The target is a protein from Levilactobacillus annotated as polyketide cyclase / dehydrase and lipid transport.

Target sequence: MHQLLLTPERLSQWNPGIGTLTVRPNGWVITRSAPALNRYEILTVTATTRQVVYHSTEGRLTYLLRFDLTPQGGQTRVTEDLMLTRPVGRTLPLTLLAVNAKPAFQANLQRLAALLTKTVQ

Starting antibody Fv, with heavy chain (HC) and light chain (LC) each numbered sequentially: VH: DVQLQESGPSLVKPSQTLSLTCSVTGDSFEVVFWSWIRKFPGNRLEYMGFVRSGGGTVYNPSLKSRISITRDTSKNQYYLDLNSVTTEDTATYYCANLATGYWGQGTLVTVSA VL: DIVLTQSPATLSVTPGNSVSLSCRASQSVEKELHWYQQKSHESPRLLIKYTDQLGSGIPSRFSGSGSGTDFTLSINSVETEDFGMYFCQQLESPHATFGGGTKLEIK

The two are predicted to dock like this:
């Protein structure tokens, strides 16, 4: 649901690798235990009524994660698009990072879907 | 392009509540974080606090007993209430999004008998 | 609170010369140190974010450096439009704080 995505404080409920999540005036700071692609990152969120976008910066992997929300007969279809961006001062190829990142984000989307079913109940 | 505009009274009497509005116009994206900052005479900046999506707030500890920051997303507006003001609350008040670095024009509020 | 101490309080410079402004934090803010410029009768303008990243539309004569507790804003070849107030700001904690400012003025 749109509200769940707008409250990153609940990320640990569907992102099991999060060590800490702290609120800052410019967003949320996330740390993770090794192994992790981003052991440190800053997350900011923008949204419309049908879309939520996570902007991740200051980590090894910088990305935009867009959730499109489409009503379907009393349910909500959630479509997730991951867009990797070029890290400032980094030389690792984005295609190599994408191979490692996509399965992790897909697994988290599945956990999000399970959480939404539980919340609606 | 996002525009921020502070509005409210320019003069408030001591012991009253200072109430300001931040109006957001431009892009259709919902802004998740809103901060209020003030600049005192003498150019000292003080961070007052923020409100985020979902209504959660964090306030400057020195203001925590007097401050309230709220939102009305249907109007795309954000509010500052500062209770029990004194002449020491005379300042230029800004709303800002510190993730993007966008600040409003600021509004001078004078607290005077 | 994390205290940011800026020095000097006032810096007089002849246009064309270069200057450095200091910001010292009372505890580590890692790289969550940001710099703003504020000219008379204007709103603060973001110059440098995350210690050393240039803000949008900011001339390359501005640069930032440092980490942890000691930070520097450098202006290479100061121009007349650069005179005004400069503030550092930390965002490492949920309660942001600002430095006291450095006034850059014509010598």
């Amino acid at each position: 649901m749109h509200q769940l995505l707008l409250t990153p404080e609940r990320l640990s409920q569907w992102n099991p690798g999060i060590g800490t999540l702290t609120v800052r005036p410019n967003g949320w700071v996330i740390t993770r235990s090794a192994p992790a692609l981003n052991r440190y990152e800053i997350l900011t969120v923008t949204a419309t009524t049908r879309q939520v976008v996570y902007h991740s910066t200051e980590g090894r992997l910088t990305y935009l994660l867009r959730f499109d929300l489409t009503p379907q007969g009393g349910q909500t279809r959630v479509t997730e698009d991951l867009m990797l961006t070029r890290p400032v001062g980094r030389t690792l190829p984005l295609t190599l990072l994408a191979v490692n990142a996509k399965p992790a984000f897909q697994a988290n989307l599945q956990r999000l879907a399970a959480l939404l079913t539980k919340t609606v109940q | 392009d996002v525009q921020l505009q502070e509005s409210g009274p320019s003069l408030v009497k001591p012991s009253q509540t200072l109430s300001l509005t931040c109006s957001v116009t431009g892009d259709s994206f919902e802004v998740v974080f809103w901060s209020w900052i003030r600049k005192f005479p003498g150019n000292r900046l003080e961070y007052m606090g923020f409100v985020r999506s979902g209504g959660g707030t964090v306030y400057n500890p020195s203001l925590k007993s007097r401050i309230s920051i709220t939102r009305d997303t249907s109007k795309n507006q954000y509010y500052l209430d500062l209770n029990s003001v004194t002449t020491e609350d005379t300042a230029t008040y800004y709303c800002a999004n510190l993730a993007t670095g966008y600040w409003g024009q600021g509004t001078l509020v004078t607290v005077s008998a | 609170d994390i205290v940011l101490t800026q020095s000097p309080a006032t810096l007089s410079v002849t246009p064309g010369n270069s200057v450095s402004l200091s910001c010292r934090a009372s505890q580590s803010v890692e790289k969550e140190l940001h710099w703003y410029q504020q000219k008379s009768h204007e709103s603060p303008r973001l110059l440098i974010k995350y210690t050393d990243q240039l803000g949008s539309g900011i001339p390359s004569r501005f640069s930032g450096s440092g980490s942890g507790t000691d930070f520097t804003l450098s202006i290479n070849s100061v121009e007349t439009e650069d005179f005004g107030m400069y503030f550092c700001q930390q965002l490492e904690s949920p309660h942001a704080t600002f430095g006291g400012g450095t006034k850059l003025e014509i010598k």

All structures and effects on binding described here are computed predictions, presumably reasonable guesses but never measured.

## LC 50 and 94

What happens with Y to H at LC position 50 and P to M at LC position 94? Predicted affinity is about unchanged, so the starting design remains the incumbent.

LC Y50, in CDR-L2, hydrogen-bonds to target N26 and lies against target I42 and E58. Histidine keeps only the E58 contact. LC M94, like the proline, merely grazes the target's V23 to P25 stretch. The contacts don't explain why these losses cost so little.

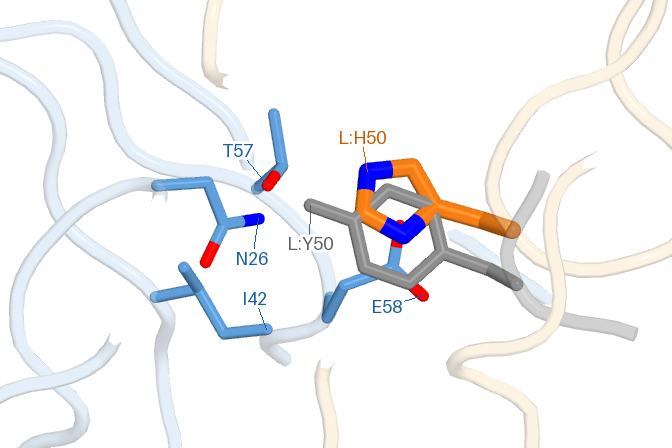
Y to H at LC position 50 beside target N26, I42 and E58, with the old side chain gray, the new one orange and the target blue. Each close-up shows one of several predicted models, with close polar atoms joined by dashes; the discussion ignores those that don't recur across predictions.

## HC 30 and LC 50

How about E to M at HC position 30 with Y to T at LC position 50? The pair is predicted to be harmless but no help, and the incumbent stays.

HC M30, in CDR-H1, preserves a backbone-to-backbone hydrogen bond with target A47, which needs no particular side chain. LC T50 touches only target E58, again suggesting that the tyrosine's other contacts are dispensable here.

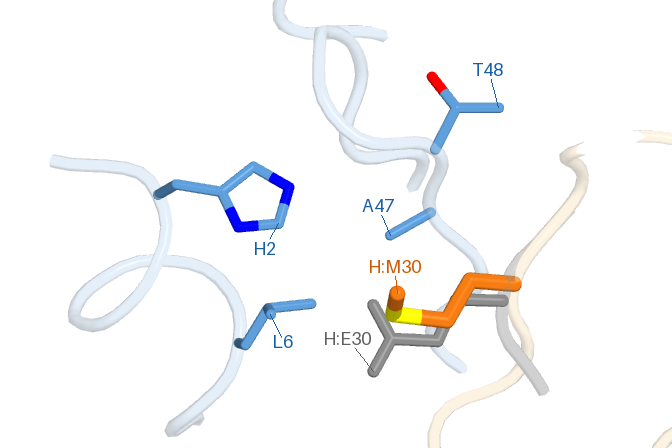
E to M at HC position 30, near target L6, A47 and T48.

## HC 35 and LC 93

What comes of S to R at HC position 35 and S to G at LC position 93? This candidate falls far behind in the prediction and is dropped.

Both serines sit at the fringe of target P25. After the change, the antibody cannot be placed reliably on the target. A long, charged arginine may not fit, or glycine may loosen CDR-L3.

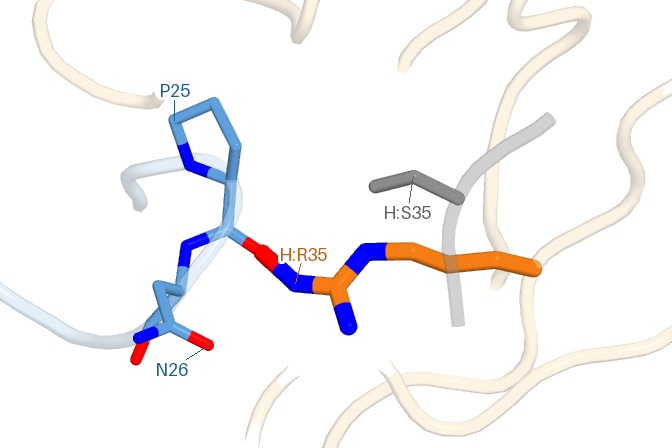
S to R at HC position 35, near target P25 and N26.

## LC 32 and 94

Does anything change with E to M at LC position 32 and P to L at LC position 94? Predicted affinity rises, and this candidate becomes the incumbent.

LC E32, in CDR-L1, hydrogen-bonded to target N26. Methionine instead settles against target R24, V29 and I42, a largely nonpolar patch suited to a flexible, greasy side chain. LC L94 rests on target V23 and R24, which proline hardly reached. The added packing plausibly outweighs what is lost, though neither substitution can be credited alone.

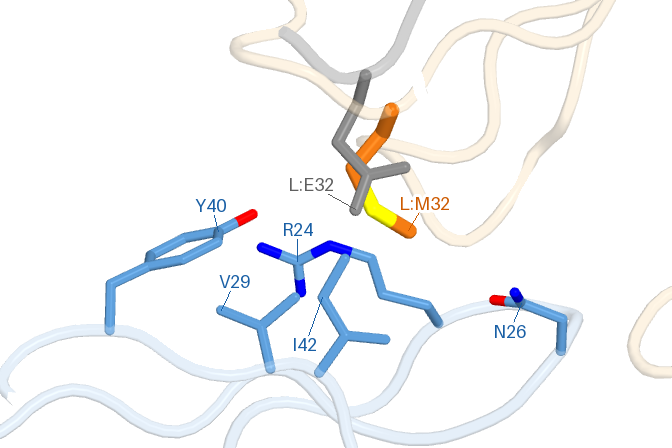
E to M at LC position 32, among target R24, N26, V29 and I42.

## LC 53

What does Q to T at LC position 53 do by itself? It outperforms the incumbent in silico and is carried forward.

In the incumbent, this CDR-L2 glutamine only brushes target E58, whereas threonine hydrogen-bonds to it. A short, branched side chain probably holds its hydroxyl steadily toward the carboxylate. Across the interface, HC E30 also gains contacts with target H2, Q3 and L6, so the benefit may not be wholly local.

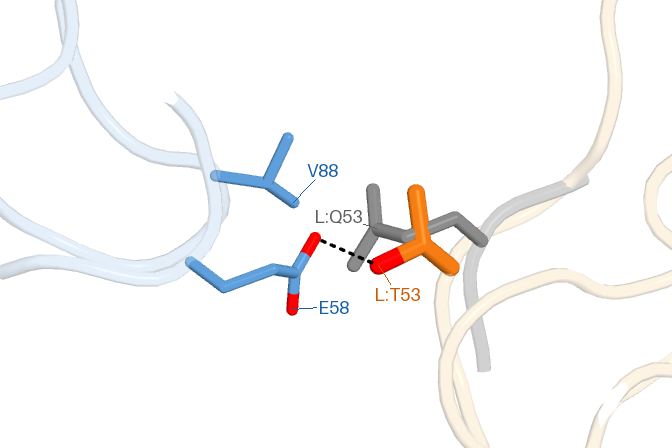
Q to T at LC position 53, beside target E58.

## HC 50 and LC 91

How does the design take F to W at HC position 50 and L to M at LC position 91? It becomes a much poorer predicted binder, and both are discarded.

HC W50 lies on target P25 as phenylalanine did, and LC M91 adds P25 to leucine's contact with target N26. Elsewhere, HC E30 and HC S53 lose hydrogen bonds to target Q3. Extra bulk around the P25 loop may shift the antibody, but the local contacts don't explain so large a drop.

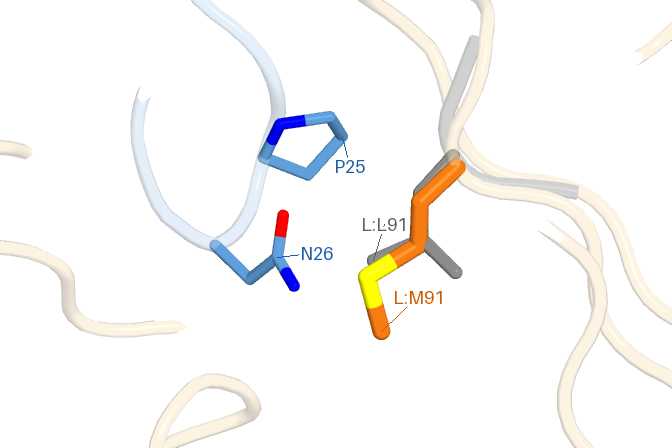
L to M at LC position 91, beside target P25 and N26.

## Position 53 on both chains

What if S to G at HC position 53 accompanies T to S at LC position 53? The candidate underperforms in silico, so the incumbent holds.

HC S53, in CDR-H2, hydrogen-bonded to target Q3 and touched target L6, while glycine makes no lasting contact. LC S53 retains a hydroxyl yet loses the bond to target E58, which hints that threonine's methyl group helps orient it. Either loss could be responsible.

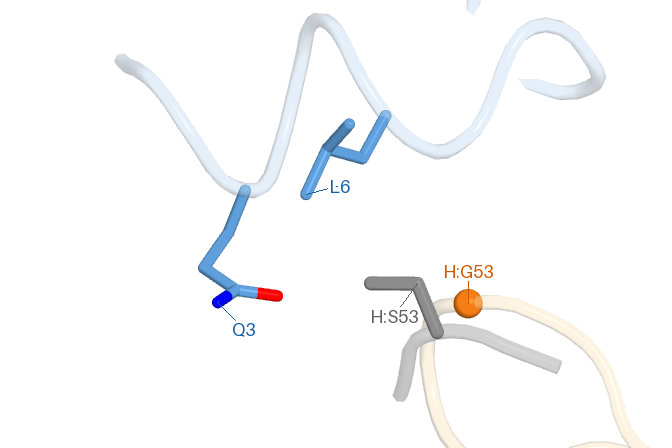
S to G at HC position 53, near target Q3 and L6.

## HC 33

What is the effect of F to Y at HC position 33? Predicted affinity falls sharply, and phenylalanine stays.

This CDR-H1 ring nestles against target V23, P25, N26, G27 and W28. Tyrosine loses V23 and P25, and HC E30 lets go of the target's N-terminal region. The only chemical difference is a hydroxyl, so the site probably lacks room or a polar partner for it.

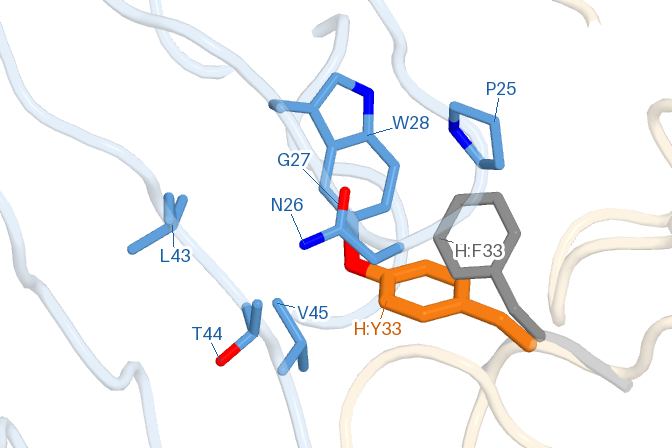
F to Y at HC position 33, against target P25, N26, G27 and W28.

## HC 30 and 54

Where do E to L at HC position 30 and G to T at HC position 54 lead? They come out ahead in the prediction and form the new incumbent.

HC L30 gives up glutamate's hydrogen bonds to target H2 and Q3, but keeps the backbone bond to target A47 and leans on that residue. HC T54 lightly touches target Q3, L6 and T7. Nearby, HC S53 loses its contacts, while HC R52 gains a hydrogen bond to the backbone of target L6. CDR-H2 may be better seated, though the contacts give no clear reason for the gain.

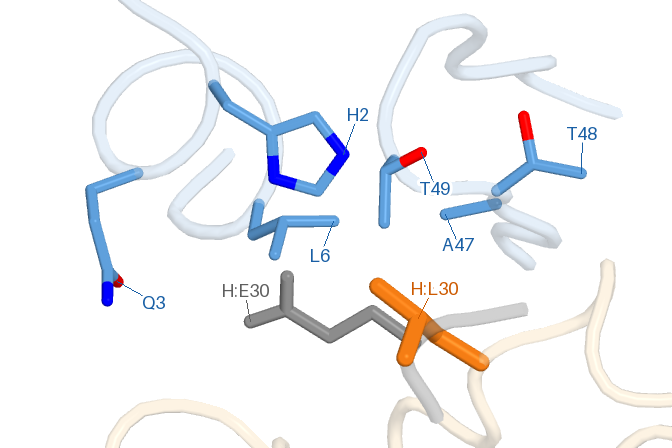
E to L at HC position 30, between target H2, Q3 and L6 and target A47 and T48.

## HC 28 and 29

Do S to I at HC position 28 and F to N at HC position 29 matter? The prediction is roughly level, and neither is kept.

The old and new residues alike only skim the target around A47. Trading a large ring for a small amide at no evident cost suggests that HC F29 contributes little in this incumbent.

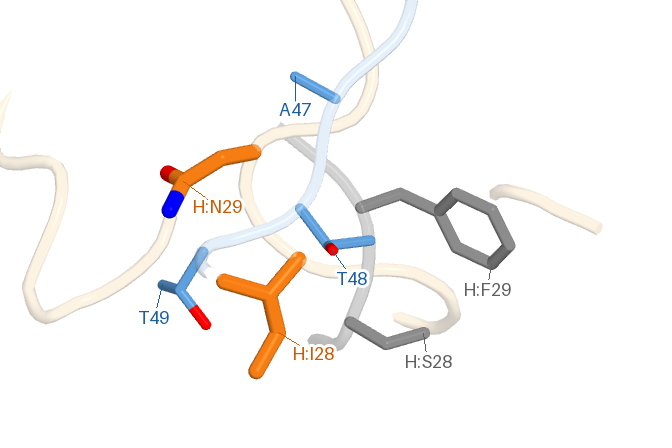
S to I at HC position 28 and F to N at HC position 29, near target A47, T48 and T49.

## HC 30

And L to F at HC position 30? The result is about an equal predicted binder, so leucine remains.

The ring adds contacts with target H2, L6 and T48, and the backbone bond to target A47 persists. More contact brings no evident gain, perhaps because the main chain does most of the work here.

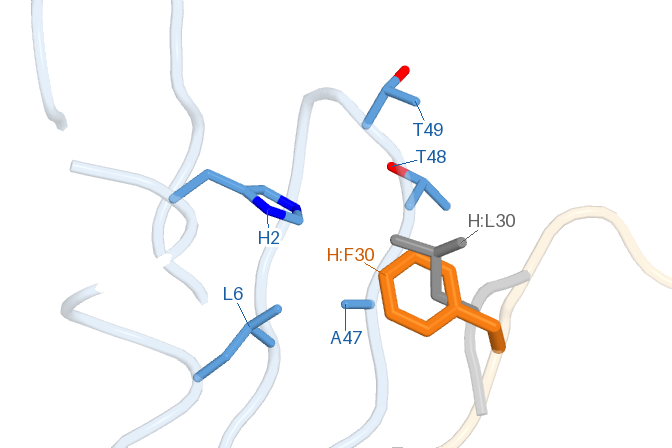
L to F at HC position 30, among target H2, L6, A47 and T48.

## LC 50

How does Y to W at LC position 50 fare? It is predicted to be harmful and is set aside.

Tryptophan still covers target I42 and E58, and touches target N26 without tyrosine's hydrogen bond. LC K31 slips off target Y40, and HC R52 loses its bond to target L6. Since smaller residues shed the N26 bond harmlessly in earlier pairs, bulk is the likelier problem.

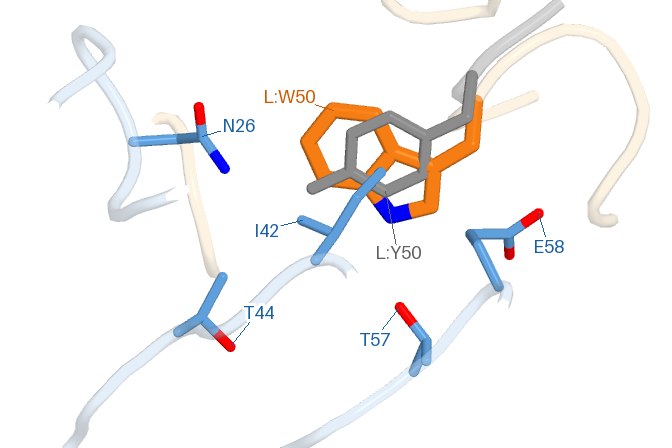
Y to W at LC position 50, beside target N26, I42 and E58.

## HC 28 and 33

What follows from S to T at HC position 28 and F to V at HC position 33? The candidate comes out behind in the prediction, leaving the incumbent in place.

HC T28 stays peripheral, like serine. HC V33 scarcely reaches target P25 and W28, where phenylalanine lined the whole turn. That is the probable cause: tyrosine seems too large or polar for this site, and valine too small.

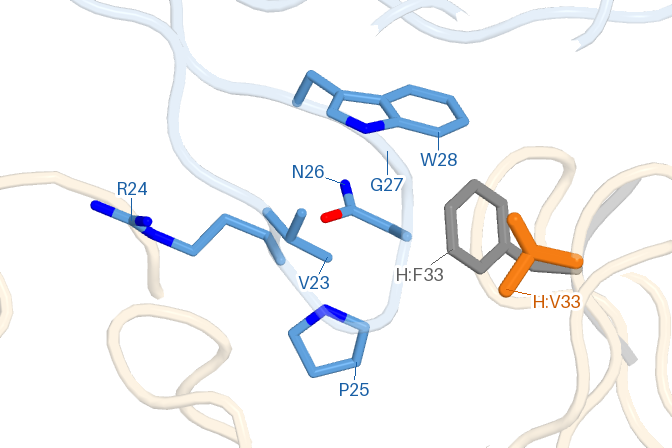
F to V at HC position 33, facing target V23 through W28.

## HC 52, LC 53 and LC 94

What about R to T at HC position 52, T to A at LC position 53 and L to F at LC position 94? Together they underperform badly in silico, and none is adopted.

No dependable binding arrangement emerges. HC R52 had formed a salt bridge with target E9 and a hydrogen bond to the backbone of target L6, and threonine is uncharged and much shorter. Alanine cannot supply LC T53's bond to target E58, and phenylalanine may crowd target V23 and R24. The blame cannot be apportioned.

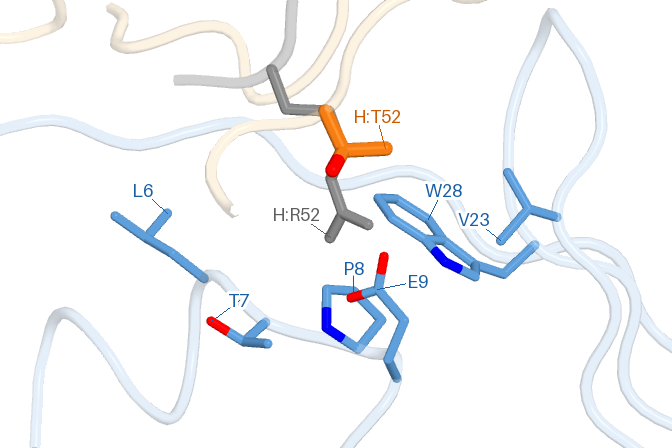
R to T at HC position 52, near target L6, E9 and W28.

## HC 30 and 52

What results from L to Y at HC position 30 and R to L at HC position 52? Predicted affinity drops steeply, and the incumbent is retained.

HC Y30 keeps the backbone bond to target A47 and adds contact with target T48. HC L52 rests on target W28 but abandons target E9 and L6, while LC K31 loses its salt bridge to target E58. Because a ring was tolerated at HC position 30, losing the arginine is the stronger suspect.

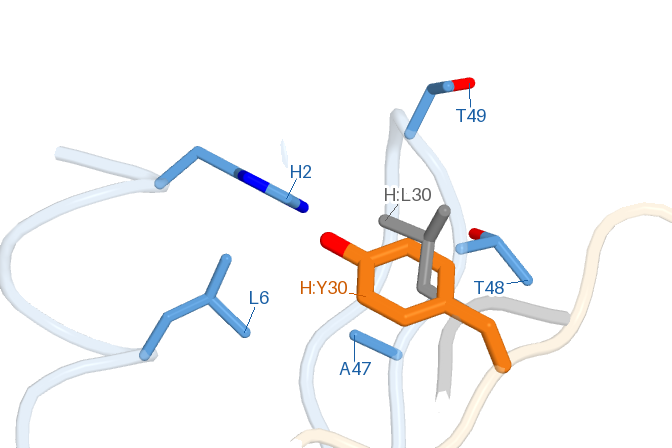
L to Y at HC position 30, near target L6, A47 and T48.

## HC 29, 31 and 56

How does the design respond to F to L at HC position 29, V to P at HC position 31 and G to I at HC position 56? The trio is predicted to be helpful and becomes the incumbent.

HC L29 tucks against target T46, A47, T48 and V53, where phenylalanine made only glancing contact. HC P31 meets target T46, whereas valine had no stable partner, and may stiffen CDR-H1. HC I56 just reaches target T7, and HC T54 now sits against target L6. A closer fit to the target's strand is a plausible explanation, though no substitution is isolated.

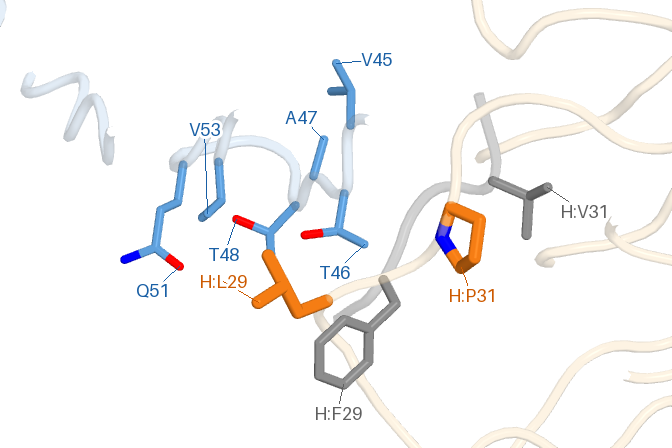
F to L at HC position 29 and V to P at HC position 31, near target T46, A47, T48 and V53.

## What the predictions favor

That candidate is the best overall and a far better predicted binder than the start, with a confidently modelled interface. It carries the new residues L29, L30, P31, T54 and I56 on HC, and M32, T53 and L94 on LC.

Final sequence: VH: DVQLQESGPSLVKPSQTLSLTCSVTGDSLLPVFWSWIRKFPGNRLEYMGFVRSTGITVYNPSLKSRISITRDTSKNQYYLDLNSVTTEDTATYYCANLATGYWGQGTLVTVSA VL: DIVLTQSPATLSVTPGNSVSLSCRASQSVEKMLHWYQQKSHESPRLLIKYTDTLGSGIPSRFSGSGSGTDFTLSINSVETEDFGMYFCQQLESLHATFGGGTKLEIK

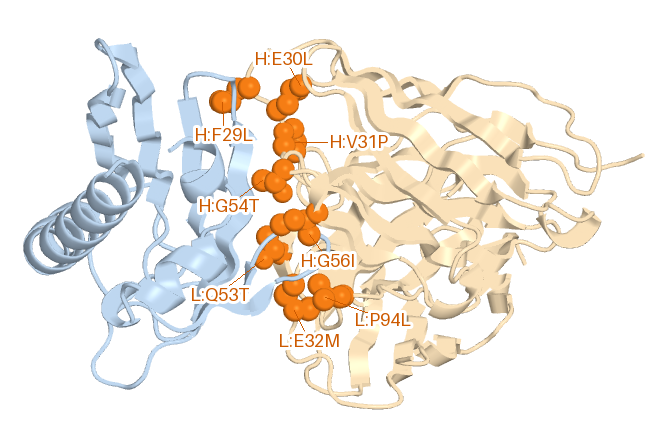
The final complex, with the target pale blue, the binder pale orange and side chains that differ from the start as orange spheres.

The predictions favor a closely fitted, mostly nonpolar grip on the target's V23 to W28 turn, centered on phenylalanine at HC 33. Methionine at LC 32 and leucine at LC 94, which arrived together, extend it over target R24, V29 and I42. Along target T46 to T48, they favor leucine at HC 29 and proline at HC 31, also untested separately, beside a backbone bond from HC 30 that survives varied side chains.

The target's acidic residues appear to want polar partners: arginine at HC 52 for E9, and threonine at LC 53 with lysine at LC 31 for E58.

The clearest things to avoid are tyrosine at HC 33 and tryptophan at LC 50, each predicted to be harmful alone. Shrinking HC 33, replacing HC R52 and adding bulk near target P25 at HC 35 or HC 50 also look unfavorable, although each was tried only alongside other substitutions.